Designing a nanobody against ribosomal protein uS5

This site on the small ribosomal subunit protein uS5 from Candidatus Berkelbacteria posed a problem of mixed chemistry. Nonpolar side chains on a strand and neighbouring helices lay among acidic and basic residues, so a binder had to cover greasy surface while accommodating charges of both signs.

Target sequence: MKEVSRRQEKEYEERVIEINRVSRTVKGGRRIRFRALVVVGDRKGKVGLGVGKSTEVANSIAKATSQAKKRMVKIPISKEGSVLHDVKATYGATTVMMKPAKEGASVIAGGTVRAVVEALGLKNVVAKSIGSTNKINNAKAAILALGKTVAAANRAE

Starting nanobody: EVQLQASGGGFVQPGGSLRLSCAASGAISGVYLMGWFRQAPGKEREFVSAIRTGGGNAHYYADSVKGRFTISRDNSKNTVYLQMNSLRAEDTATYYCAWLLRDPYGTYRLYWGQGTQVTVSS

Predicted structure:
């Protein structure tokens, strides 16, 4: 039971945002690869994003999860469970915009951005994604946008 | 919330067999993938086997366990099994089950069980 009581590790939320299957016919047979996009967060201001590839779906997820845990960033969360101020960031052809929301407003976001902000621990935020629907770009743009709130936390503290 | 309970681990001699089970409880909806991972002390968690729902239930195995391990499921009990035959010392590890469930927003939630110890020794 001691392993179960180490729930700080199980306080991480792990979401698989996308699983893509690639099937190619090559000499001598068919080759199947999978790519998984995973977000990991502690719901207390830490969030990470990972991409993993493998011939098995479960292994691609495990690789993506490991990468996400190695690349976590810390983002300030307001008293209302939101971002500290309006932010916008672009990655590739995708722009993500977020603005603070009052307690009780809930998370208003598309699935990819929602997974990121919920893993981070935001409870009230309005977010919008503009441009490409590429889920990796959407997730990366969301992380970049969140990162822009770090300077405000330093001034407020 | 989904809870996973893994069981069936134990001590066994090389060449022996064990059957692991992983039962899910709570709000079970949208099950996409059920699988097993293992972790020996000082090593990274590694993939063992998985079964995907739908479309004839694809089965996956790590090369190190092919021919020795068989994954199966019981849909009526929300349970996945791992039959482990011809066990070797190298199979010694904590075995964790993991389930992947679709959510309403087009993503998946990953759940882990607490693990069950498998020890293969003379």
């Amino acid at each position: 039971m001691k392993e179960v009581s180490r729930r700080q590790e199980k306080e991480y939320e792990e979401r698989v945002i996308e699983i893509n299957r690639v099937s190619r016919t090559v000499k001598g047979g068919r080759r199947i690869r999978f790519r998984a996009l995973v977000v990991v967060g502690d719901r207390k201001g830490k969030v990470g994003l990972g991409v993993g590839k493998s011939t098995e779906v479960a292994n691609s997820i495990a690789k993506a999860t490991s990468q996400a845990k190695k690349r976590m960033v810390k983002i300030p969360i307001s008293k209302e469970g939101s971002v500290l101020h309006d932010v916008k960031a672009t990655y590739g052809a995708t722009t993500v915009m977020m603005k603070p929301a009052k307690e009780g407003a809930s998370v208003i976001a598309g699935g990819t951005v929602r997974a990121v902000v919920e893993a981070l621990g935001l409870k009230n935020v309005v977010a919008k994604s503009i441009g490409s629907t590429n889920k990796i770009n959407n997730a990366k743009a969301a992380i970049l946008a969140l990162g822009k709130t770090v300077a405000a936390a330093n001034r407020a503290e | 919330e989904v809870q996973l309970q893994a069981s069936g681990g134990g001590f066994v001699q090389p060449g022996g067999s064990l059957r692991l089970s992983c039962a899910a409880s709570g709000a079970i909806s949208g099950v996409y993938l059920m699988g097993w991972f293992r972790q020996a002390p000082g090593k990274e968690r590694e993939f063992v086997s998985a079964i995907r729902t739908g479309g004839g239930n694809a089965h996956y195995y790590a090369d190190s366990v092919k021919g020795r391990f068989t994954i199966s499921r019981d849909n009526s009990k929300n349970t996945v099994y791992l039959q482990m035959n011809s066990l070797r010392a190298e199979d010694t590890a904590t075995y964790y089950c993991a389930w992947l469930l679709r959510d309403p927003y087009g993503t998946y939630r990953l759940y882990w069980g607490q693990g069950t110890q498998v020890t293969v020794s003379s």

Residues were numbered sequentially along each chain, without an antibody numbering scheme. Nothing was measured: all structures were computed, and each effect on binding was a judgement drawn from how a prediction rated the interface.

In the starting design, which served as the first lead, the nanobody's third complementarity-determining region (CDR3) ran along the target strand from Glu14 to Ile19. Binder Leu33 in CDR1 and the framework residues Phe37 and Phe47 met the target helix around Ala58.

1. The first variant combined T107A and Y108S in CDR3. Thr107 had rested against target Ile17, while Tyr108 had covered target Val16 and Ile19 and shared a backbone hydrogen bond with Val16. The pair was predicted to be very harmful. No reliable binding arrangement emerged, perhaps because both mutations removed contact surface, though their effects could not be separated.

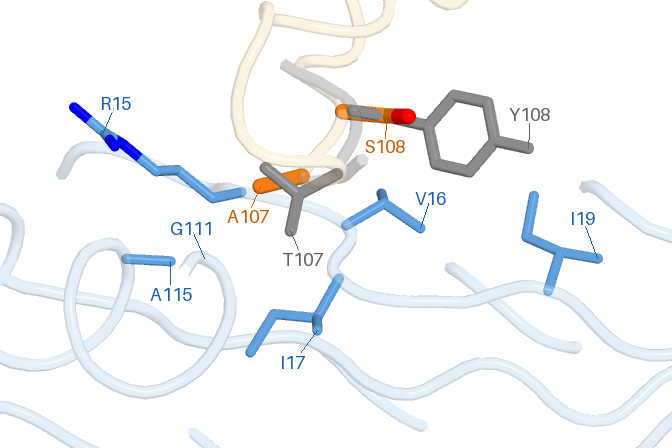
T107A and Y108S, with old side chains in gray, new ones in orange, and target residues including Val16, Ile17 and Ile19 in blue. The close-ups each come from a single predicted structure, whose polar contacts are dashed; the description keeps to bonds found in a majority of the models.

2. Y105D replaced a CDR3 tyrosine that lay against Arg114 on a target helix. The modelled interface deteriorated sharply, and the aspartate's contacts could not be assigned. An acid might seem a natural partner for arginine, but the broad ring probably offered packing that a short carboxylate could not replace.

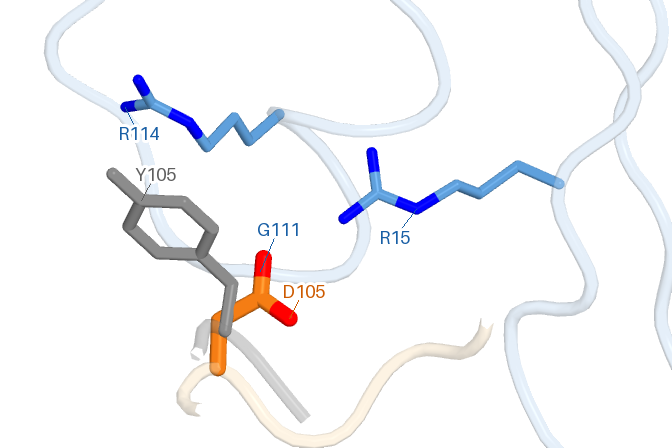
Y105D beside target Arg15, Gly111 and Arg114.

3. T107S removed a methyl group from the threonine touching target Ile17. The mutation was predicted to diminish binding. Serine only grazed target Arg15, Val16 and Ile17. Because the hydroxyl remained, the likely loss was the methyl group's nonpolar contact.

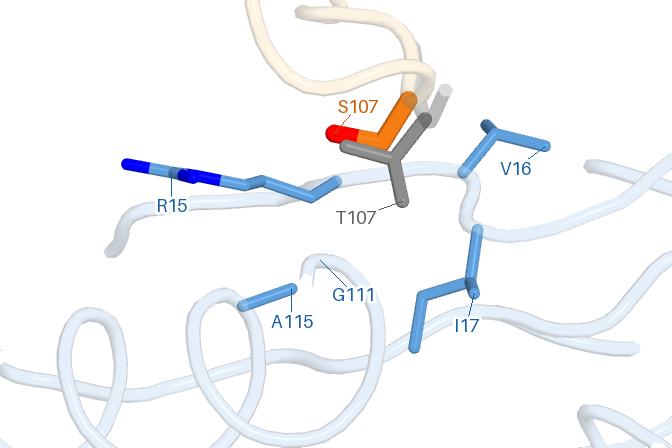
T107S with target Arg15, Val16 and Ile17.

4. L100F put an aromatic ring in place of the CDR3 leucine that pressed against target Val16. This was predicted to be strongly harmful, and the nanobody could no longer be placed with confidence. Both residues are hydrophobic, so the larger, flatter phenylalanine may simply have fitted the space poorly.

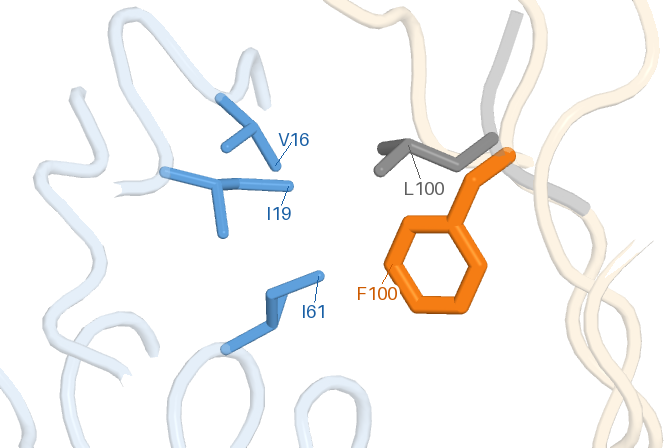
L100F near target Val16, Ile19 and Ile61.

5. Y108D introduced an acid where tyrosine had covered target Val16 and Ile19. Predicted binding fell steeply, leaving no dependable picture of the new contacts. Aspartate presumably lost the ring's packing while bringing a charge next to side chains that could not compensate for its removal from water.

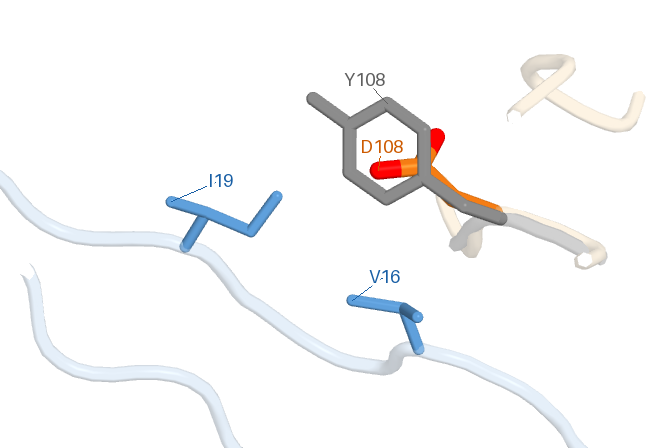
Y108D with target Val16 and Ile19.

6. Y108V offered the same target pair, Val16 and Ile19, a small hydrophobic side chain in place of tyrosine. The modelled interface deteriorated greatly, and its geometry became uncertain. Nonpolar character alone was apparently insufficient, perhaps because valine lacked the reach and flat face of a ring.

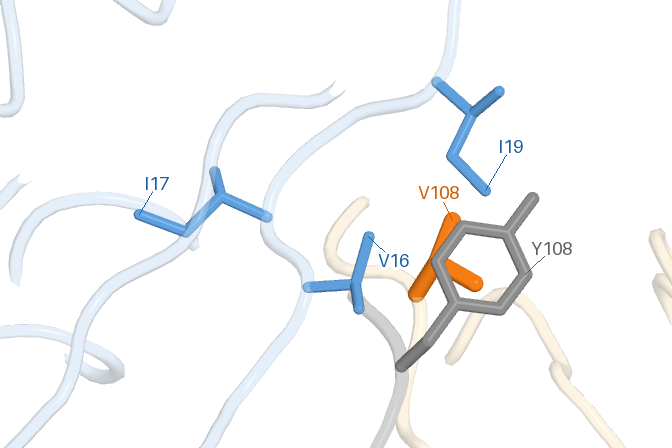
Y108V with target Val16, Ile17 and Ile19.

7. Y108F took the hydroxyl off the tyrosine lying over target Val16 and Ile19. The mutation was predicted to be harmless, with no clear gain, and was not carried forward. Phenylalanine kept both packing contacts and the backbone hydrogen bond to Val16, suggesting that the ring was the useful part of the side chain.

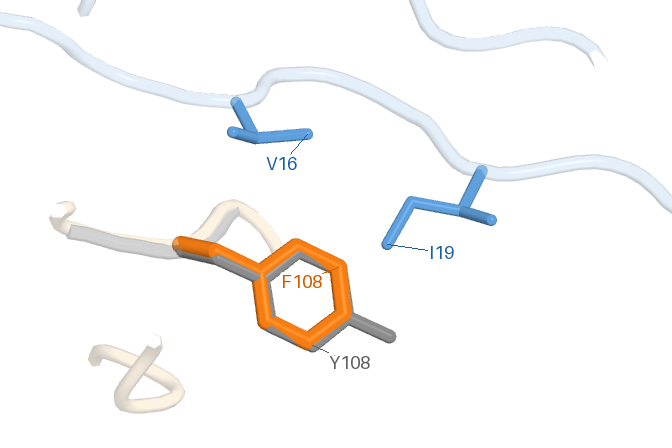
Y108F beside target Val16 and Ile19.

8. G55S added a small polar side chain to a CDR2 glycine that had no consistent contact with the target. Predicted binding was essentially unchanged, and the starting design remained the current lead. Serine found no lasting partner either, which probably explained the indifference.

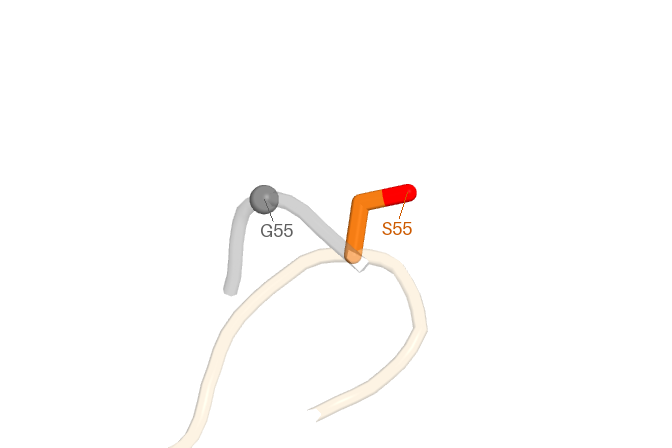
G55S, with no target residue close enough to be drawn.

9. G106Y placed a ring on a CDR3 glycine that had only brushed target Ile17 and Lys135. The variant was predicted to diminish binding, and the tyrosine could not be positioned reliably. Glycine may have allowed a loop shape, or a close approach, that a bulky residue hindered.

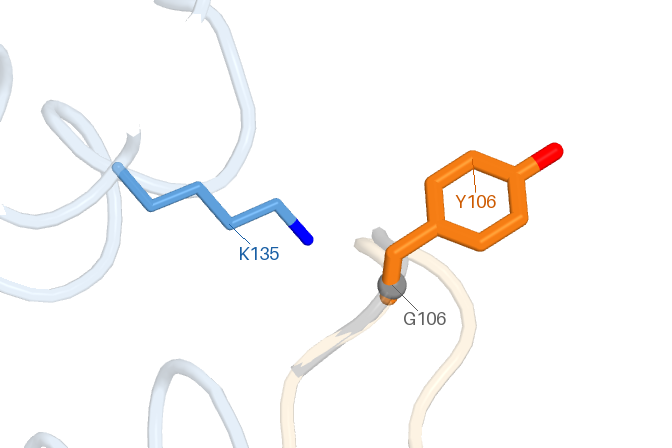
G106Y near target Lys135.

10. R109G removed a CDR3 arginine side chain that had lain against target Arg15. The modelled interface improved, and this variant became the current lead. Glycine made only faint contact with target Glu14 and Arg15. Relief of repulsion between the two positive charges probably outweighed the lost packing, although added backbone freedom could also have contributed.

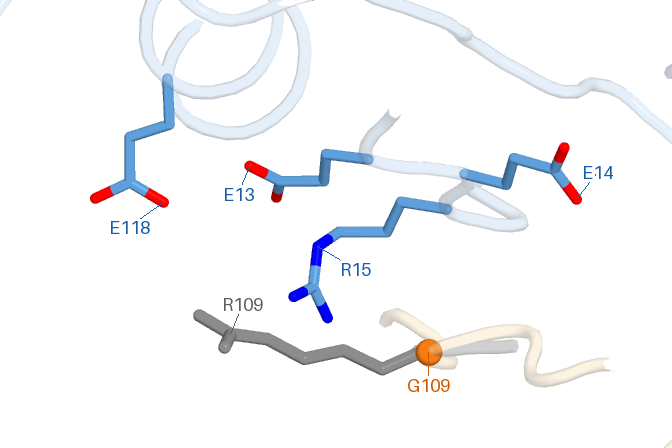
R109G with target Glu13, Glu14, Arg15 and Glu118.

11. Y105R and Y108W were made together on the lead carrying R109G. Tyr105 had contacted target Arg114, and Tyr108 target Val16 and Ile19. The combination was predicted to diminish binding severely and gave no trustworthy bound structure. The new arginine may have repelled Arg114, or tryptophan may have been too large, but neither mutation was tested alone.

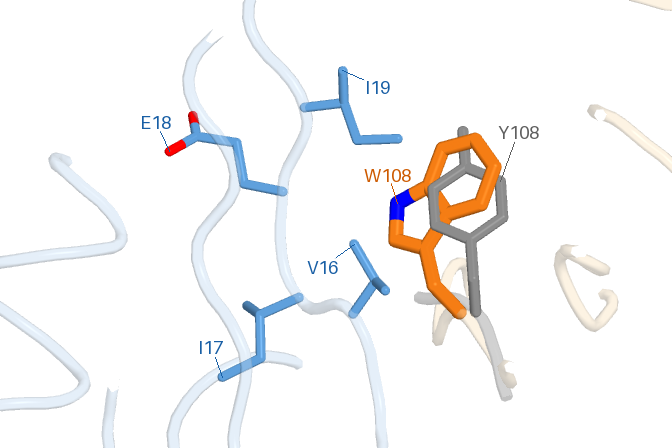
Y108W with target Val16, Ile17, Glu18 and Ile19.

12. G106L substituted leucine for the glycine that skimmed target Ile17 and Lys135. Relative to the current lead, it was predicted to be harmful. Leucine touched the same residues just as lightly, so the contacts did not explain the result. As with tyrosine here, a disturbed loop shape was plausible.

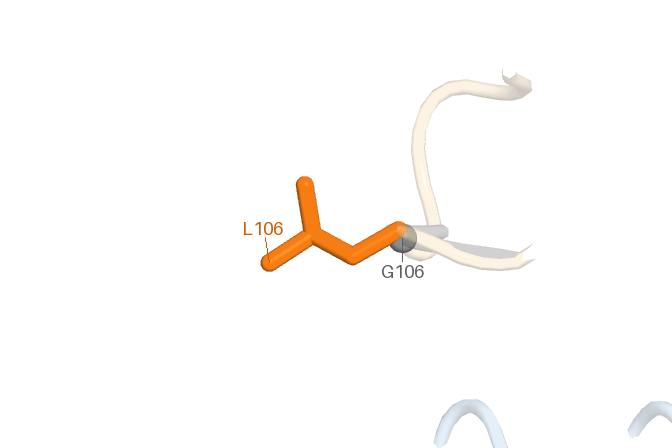
G106L, with no target residue near enough to appear.

13. G106W and T107W installed adjacent tryptophans. In the current lead, Gly106 lay at the fringe of target Ile17 and Lys135, while Thr107 sat against target Arg15 and Ile17. The modelled interface deteriorated badly, and neither ring had a well-defined placement. Crowding seemed likely, though the share due to each mutation was unknown.

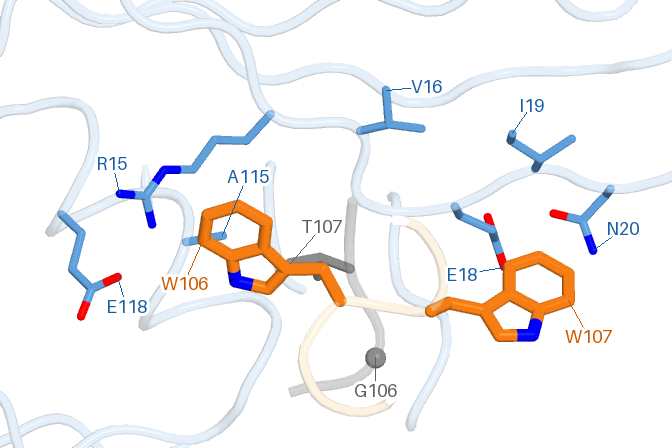
G106W and T107W with target residues including Arg15, Val16, Glu18 and Ile19.

14. T107N exchanged the threonine nestled against target Arg15 and Ile17 for an amide-bearing residue. It was predicted to be highly harmful, and the binding geometry was left unresolved. Asparagine is longer and more polar and, like serine, lacks the methyl branch that probably suited Ile17.

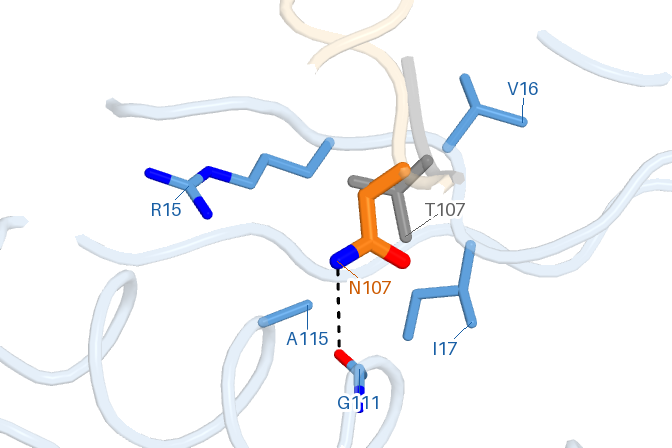
T107N near target Arg15, Val16 and Ile17.

15. Y32A in CDR1 was paired with R52Y in CDR2. Tyr32 had leaned on target Ile19, and Arg52 had made glancing contact with target Phe34 and Val57. Together the mutations were predicted to boost binding, and both were kept. Neither new residue touched the target consistently, and binder Tyr108 lost its packing against target Ile19, so the contacts did not account for the gain. Removing a charge near nonpolar surface or letting the loops resettle might have helped, but neither mutation could be credited alone.

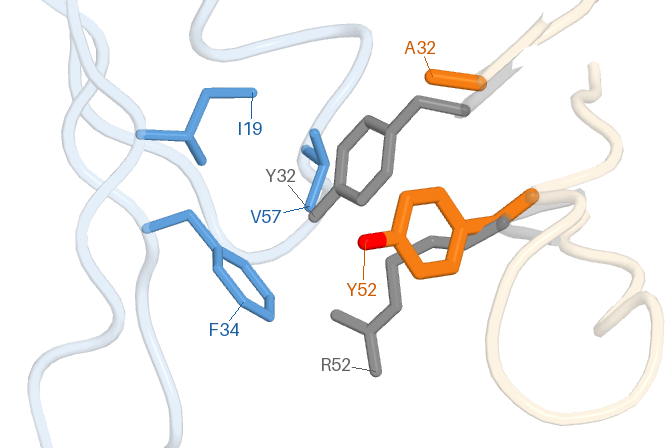
Y32A and R52Y with target Ile19, Phe34 and Val57.

The best design overall carried Y32A, R52Y and R109G. Its predicted interface was far better than that of the starting design, although the modelled arrangement was only moderately certain.

Final nanobody: EVQLQASGGGFVQPGGSLRLSCAASGAISGVALMGWFRQAPGKEREFVSAIYTGGGNAHYYADSVKGRFTISRDNSKNTVYLQMNSLRAEDTATYYCAWLLRDPYGTYGLYWGQGTQVTVSS

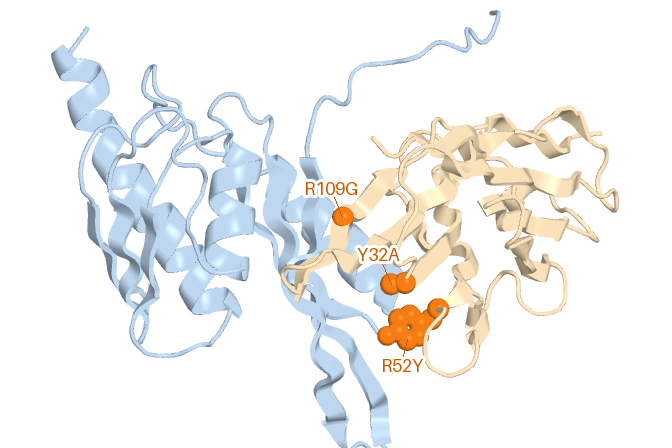
The whole final complex, with the target in pale blue, the binder in pale orange, and the side chains that differ from the start as orange spheres.

For this target, the predictions favored a CDR3 laid along the strand, with backbone hydrogen bonds from binder Tyr108 to target Val16 and from binder Leu110 to target Glu14. The preferred side chains were tyrosine or phenylalanine at binder position 108 and leucine at 100, both against target Val16, with threonine at 107 against target Ile17 and tyrosine at 105 against target Arg114. Glycine was favored at 106 over the larger residues tried, and at 109 over arginine. Alanine at 32 and tyrosine at 52 were supported only as a pair.

Other contacts in the final model were never tested by mutation. Binder Leu33, Phe37 and Phe47 supplied nonpolar cover around target Ala58, binder Asp103 formed a salt bridge with target Arg15, and binder Trp112 hydrogen-bonded to target Glu14.

The predictions argued against small or acidic residues at binder position 108, aspartate at 105, extra bulk at 100 or 106, and even modest polar substitutes for Thr107. They also suggested keeping the binder's positive charge away from target Arg15.